# Fitting a minibinder to a sushi domain-containing protein

The target is a sushi domain-containing protein from Episquamata, and the sequence used here may be just one domain of it. The site combines a stretch of strands with loops that present a tryptophan and several positively charged side chains.

Target sequence: MKIWLICFAPFLLYFQSGSGEGCGRPPPIENGDIINTPLIQYASGATVEYRCQRLYVMKGSSVVSCNNGNWMEAPVCLEPCIITTEEMDHYNIQLKWRRNQKIYAASGDTAEFSCKSGYIPQPSSPPFRALCTEGNLEYPLCVIKGR

The starting binder, a 94-residue miniprotein: GVTKKELEKALEIVRNLDEKNYSKEELEKAFNILLYYLDELYDANFKDPEEKRRILLEVFDNLDKLFRRYKEVTGEEFDEDKSEYRDSPSILEQ

Backbone model:
């Protein structure tokens, strides 16, 4: 007999979803978080919105729903590229427009290089306008100007 | 940061490079305004990454145009480290 559960109906109604099983806390993500006030429990059909940290580009949906006990797949915050003087010295290059000696390029951003003085592009060099993809950037290569 | 008026003035200079003679000082100001703008673009979050990329490429092309004209006018390559305007275009107002 489950009449004692019915006698606590106000509390059971508070925890019962009319359309499906609720979810626990949304999955955590690297380099981002939800912008909503976090709850311990969510009703089926509830949504949360994720935001990546500055310079991290989101892959996937920013809005994620609870579907009958399961959260939909959380997004990924894509890595920026870090371009430093030390790295550029290895390839004999510099930032073409030298406002800043270090830049963070978001995934999808383009950085532009030129050769350091006394160097010329290697014929097989990657492009001097380089795309950042998920923390990876292919640097162009310069070699000593020779005969 | 770069104000809207400053950016519009720099872009006007670039648009008119083939038709108008600009002084060394005007070219340096436009150059430094676009350099500040470029730094701000790298820090900005765009909803559409492709739009950000298009704007970045346009700024690169405009800097190339200023670089070539500066060399034509002065006989020297622009050196941002030696420019009187390198630290802030807004301190260039009189």

All structures and binding changes here come from computer prediction, with nothing measured at the bench. Each mutant is made from, and compared with, the best design so far, called the incumbent.

## Around the target's tryptophan loop

What does L63I do in the binder's third helix? Predicted binding is weaker. Isoleucine still rests against target W97, as leucine did, but binder F60 loses touch with that ring and binder E80 loses its salt bridge to target R99. Branching closer to the backbone may disturb the fit around the tryptophan.

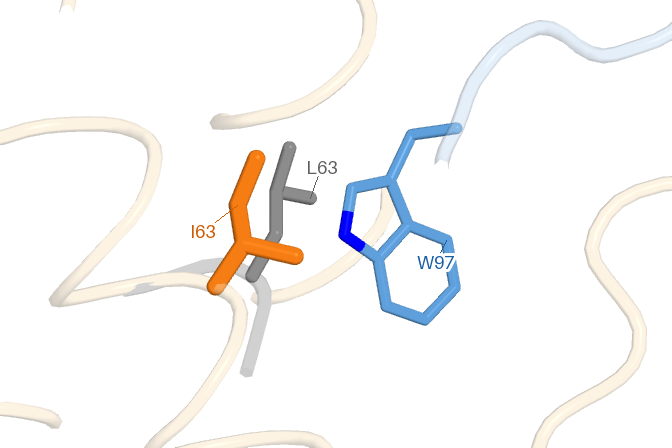
L63I beside target W97, with the old side chain in gray, the new one in orange and target residues in blue. The close-ups each come from a single predicted structure, whose polar contacts are dashed; a bond that most other predictions lack is treated as absent in the text.

How about Y36K, in the second helix? It is predicted to be neutral, and the incumbent stays. The tyrosine only grazes target R99, and lysine finds no lasting partner. Binder E80's salt bridge disappears here too, suggesting that it matters little.

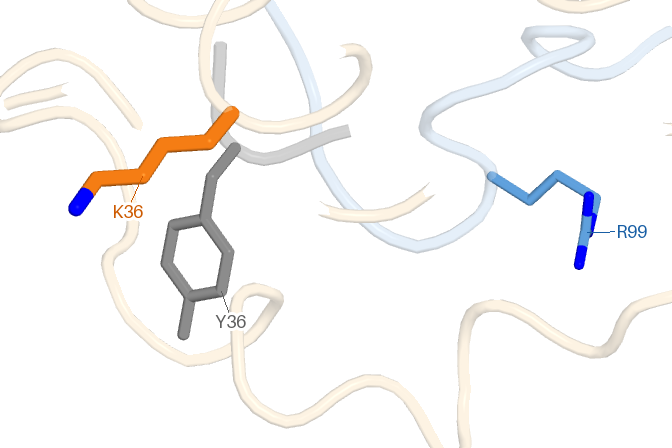
Y36K near target R99.

## The helices and their flanking loops

What comes of L56S+F60H+D64E+R86E? The mutant is far less likely to bind, by the model, which cannot place it reliably. In the incumbent, L56 touches target D109, R86 hydrogen-bonds to R99, and D64 pairs with K96 and R129. Binder F60 spans target W97, T110, A111, E112 and R129. Making that central ring smaller and more polar could be costly, though the replacements cannot be judged separately.

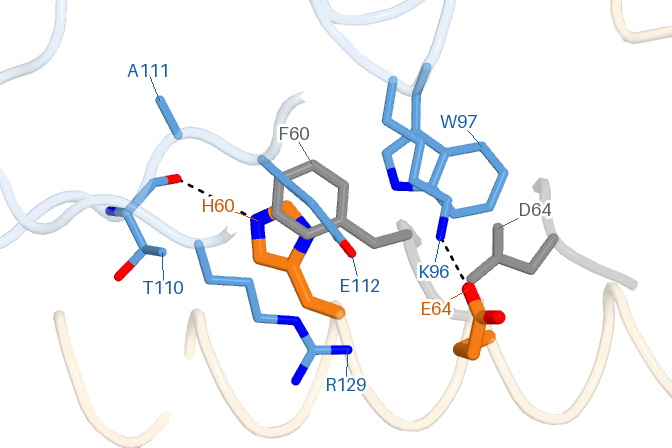
F60H and D64E with target K96, W97, T110, A111, E112 and R129.

And L35E+N45E+L63M+R86E? The predicted effect is strongly negative. Methionine keeps position 63 against target W97, but E35 hardly reaches the ring that leucine covered. The hydrogen bonds from binder N45 to target L55 and binder R86 to target R99 both vanish. A carboxylate is a poor substitute for leucine beside an aromatic ring, which may be part of the cost.

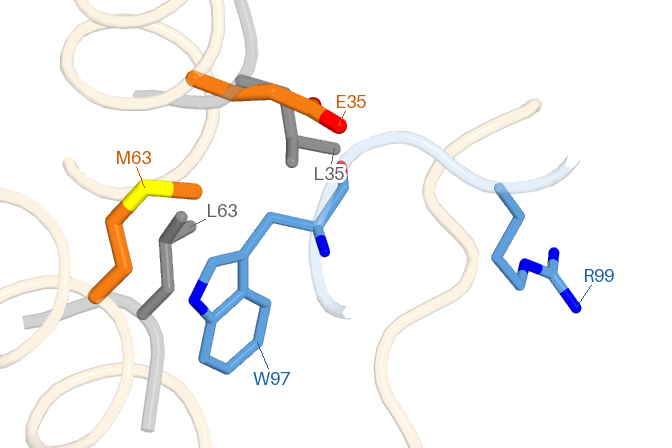
L35E and L63M near target W97 and R99.

How does R53V fare? It makes a poorer predicted binder. Arginine skims target G108 and T110, while valine skims these and D109, and binder S83 gains a hydrogen bond to target R98. These contacts do not explain the decline.

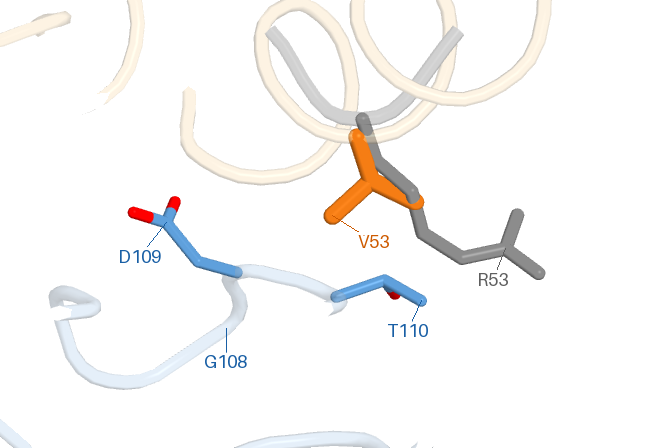
R53V beside target G108, D109 and T110.

What happens with F31V+N32D+N45W+D61Q? Predicted binding is much weaker, and no trustworthy pose emerges. Binder N32 has no regular partner, but the other replacements remove a ring lying against target W97, the side chain bonded to target L55's backbone, and the charge paired with target R129. Any of them could contribute.

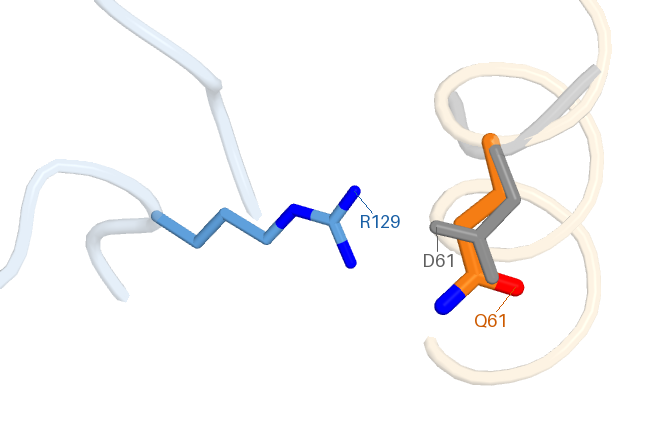
D61Q near target R129, with the mutant laid onto the incumbent's pose.

## Along the target's strands

What is the effect of F60Y? Predicted binding is about the same, so phenylalanine stays. Tyrosine keeps the contacts with target W97 and T110 through E112, and hydrogen-bonds to the T110 backbone, but no longer leans on R129. The position appears to accept either ring.

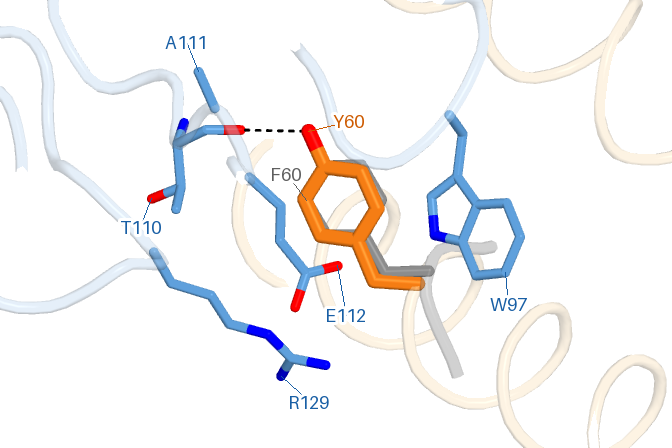
F60Y among target W97, T110, A111, E112 and R129.

What about L56G? This is also predicted to be neutral, and is not adopted. Glycine gives up leucine's contact with target D109, and the salt bridges from binder D43 to target R54 and binder E80 to target R99 drop out. A greasy side chain beside aspartate seems to contribute little.

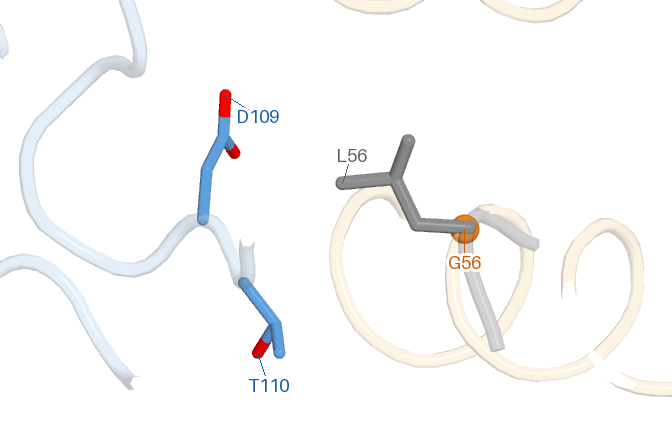
L56G beside target D109 and T110.

## The loop between the binder's helices

What does N45R bring? The predicted effect is positive, and this mutant becomes the incumbent. Asparagine's hydrogen bond to the target L55 backbone is lost, and arginine sits near target R51, a like charge, so the local contacts do not account for the gain. Farther away, binder L35 and Y36 now meet target R98, hinting at a shift in how the partners sit together.

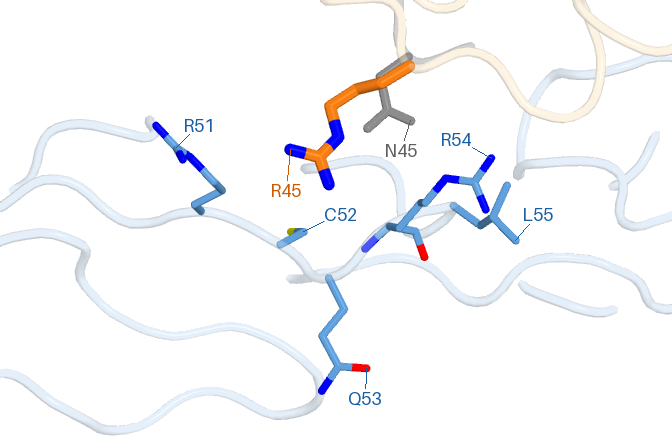
N45R near target R51, C52, Q53, R54 and L55.

## Across both helices

How does the model treat D39Y+R53N+D61W+L63M? It finds this mutant far less likely to bind and gives it no dependable placement. The incumbent's D39 and D61 form salt bridges with target R98 and R129, which uncharged aromatic rings cannot reproduce. That is a plausible cause, but binder R53 at the rim and L63 against target W97 change as well.

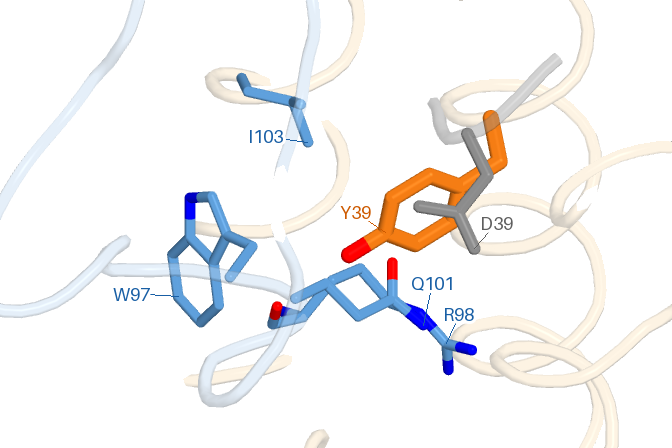
D39Y near target W97, R98, Q101 and I103, with the mutant laid onto the incumbent's pose.

Where does L35F+R45N+F60Y+E80M lead? To weaker predicted binding. Asparagine regains its bond to target L55, tyrosine adds one to T110, and methionine reaches W97 and R99. However, binder positions 35, 36 and 80 all lose contact with target R98. Undoing N45R may explain some of the drop, although it is not isolated here.

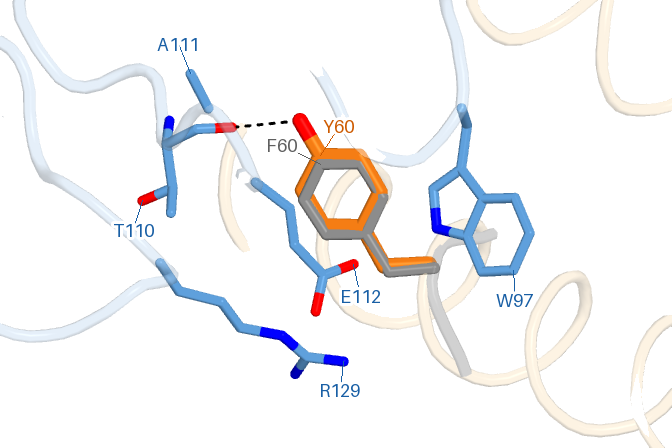
F60Y with target W97, T110, A111, E112 and R129.

What follows from R53K alone? It is predicted to be deleterious. Lysine brushes target G108 and T110 but loses arginine's light touch on L131, while binder Y36 parts from target R98 and binder F60 from A111. Since both valine and lysine fall behind, arginine's shape may matter beyond its charge, though its faint contacts leave this uncertain.

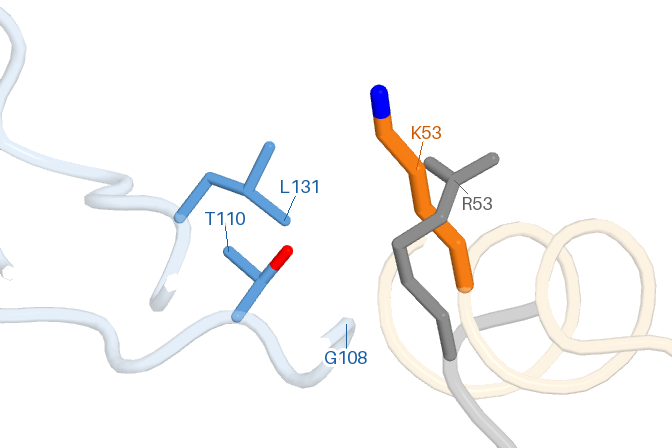
R53K near target G108, T110 and L131.

What about Y42F+P49F+L57Y+F60L? This is a much poorer predicted binder. Without its hydroxyl, binder residue 42 loses the hydrogen bond to target T110, and it trades I103 for K102 and D109. Binder L60 retains only R129 from phenylalanine's broad footprint. The larger F49 and Y57 reach additional target residues, but these peripheral gains apparently cannot offset the central losses.

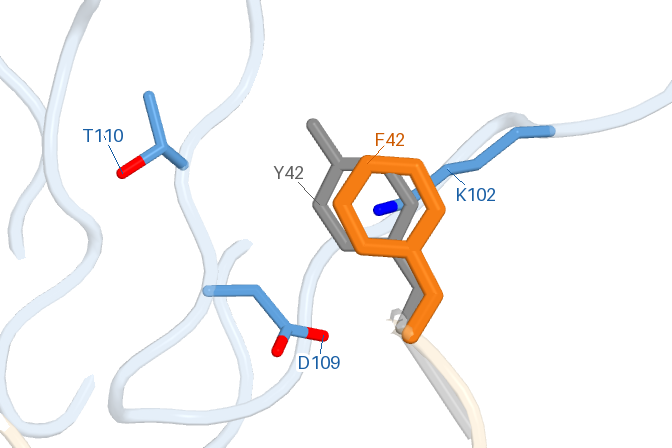
Y42F near target K102, D109 and T110, with the old binder laid onto the new pose.

## The side chains facing target W97

What does L63S do? The predicted effect is sharply negative, with no credible complex. Small, polar serine probably leaves a gap where leucine meets target W97. Taken with the isoleucine result, this suggests that both size and shape count here.

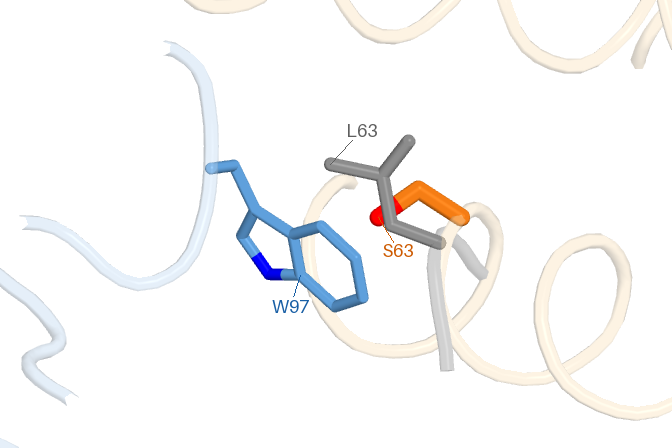
L63S beside target W97, with the mutant laid onto the incumbent's pose.

And L38E? Predicted binding is far weaker, and the model again cannot settle on a pose. This leucine also lines the space around target W97. Glutamate would put a charge into that nonpolar lining, likely at a heavy cost in lost hydration.

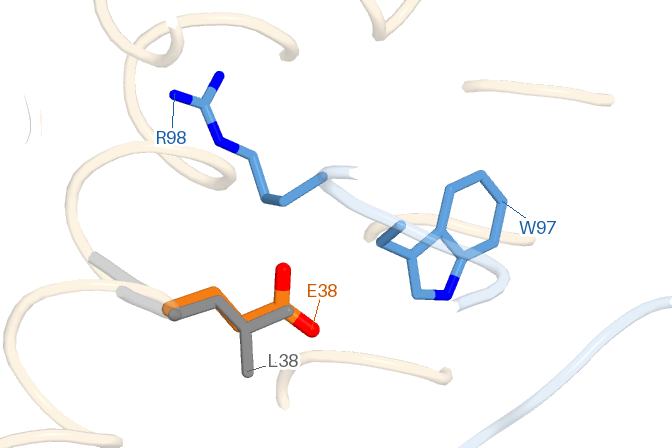
L38E near target W97 and R98, with the mutant laid onto the incumbent's pose.

How does L35I+L56Q+E80V+D81S turn out? Predicted binding is stronger, and the mutant takes over as incumbent. Glutamine keeps leucine's contact with target D109 and adds a hydrogen bond to the T110 backbone. Valine touches target W97 as well as R98, perhaps compensating for I35, which retreats from both. Binder S81 grazes target R99, where aspartate grazed N100. Both the new bond and the valine are plausible contributors, but neither is tested alone.

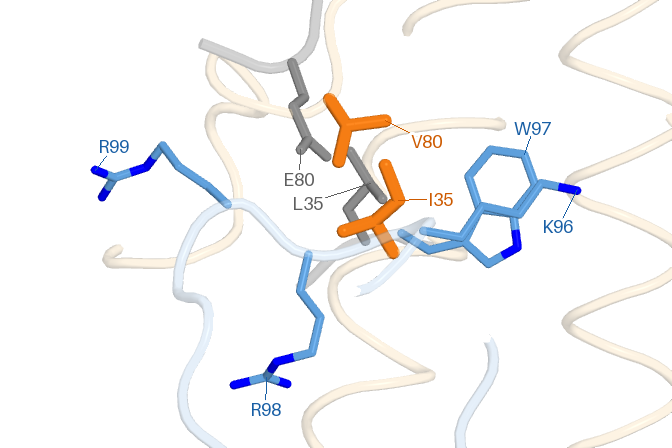
E80V and L35I with target K96, W97, R98 and R99.

## What the target wants from a binder

The best design overall carries L35I+N45R+L56Q+E80V+D81S. It is a better predicted binder than the start, and its interface is modelled with confidence.

Final sequence: GVTKKELEKALEIVRNLDEKNYSKEELEKAFNILIYYLDELYDARFKDPEEKRRIQLEVFDNLDKLFRRYKEVTGEEFDVSKSEYRDSPSILEQ

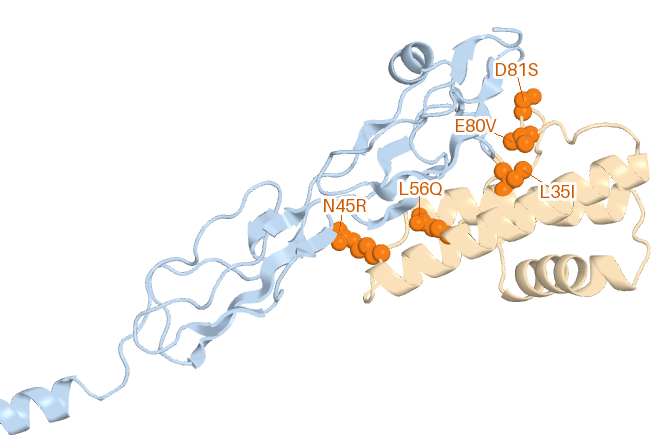
The final complex, with the target in pale blue, the binder in pale orange and side chains that differ from the start as orange spheres.

Above all, the predictions favor a nonpolar cradle for target W97, built from binder F31, L38, F60, L63 and F67, with V80 alongside. The evidence is most direct for the leucines at 38 and 63. Position 60, which also covers the neighboring strand, suits phenylalanine or tyrosine.

Around that core, the favored design answers the target's charges. Binder D39 pairs with target R98, D43 with R54, D61 with R129, D64 with K96 and R129, and K52 with D109. Binder Y42 and Q56 hydrogen-bond to the backbone of target T110. Arginine is preferred at binder positions 45 and 53 for less obvious reasons, although in the final model R45 bonds to the backbone of target C52.

The predictions argue against putting charged or small polar side chains in the cradle, or swapping L63 for isoleucine. Stripping the aspartates at 39 and 61 or the hydroxyl at 42 also looks risky, though that evidence comes only from combined replacements. Binder positions 36 and 56 appear more forgiving.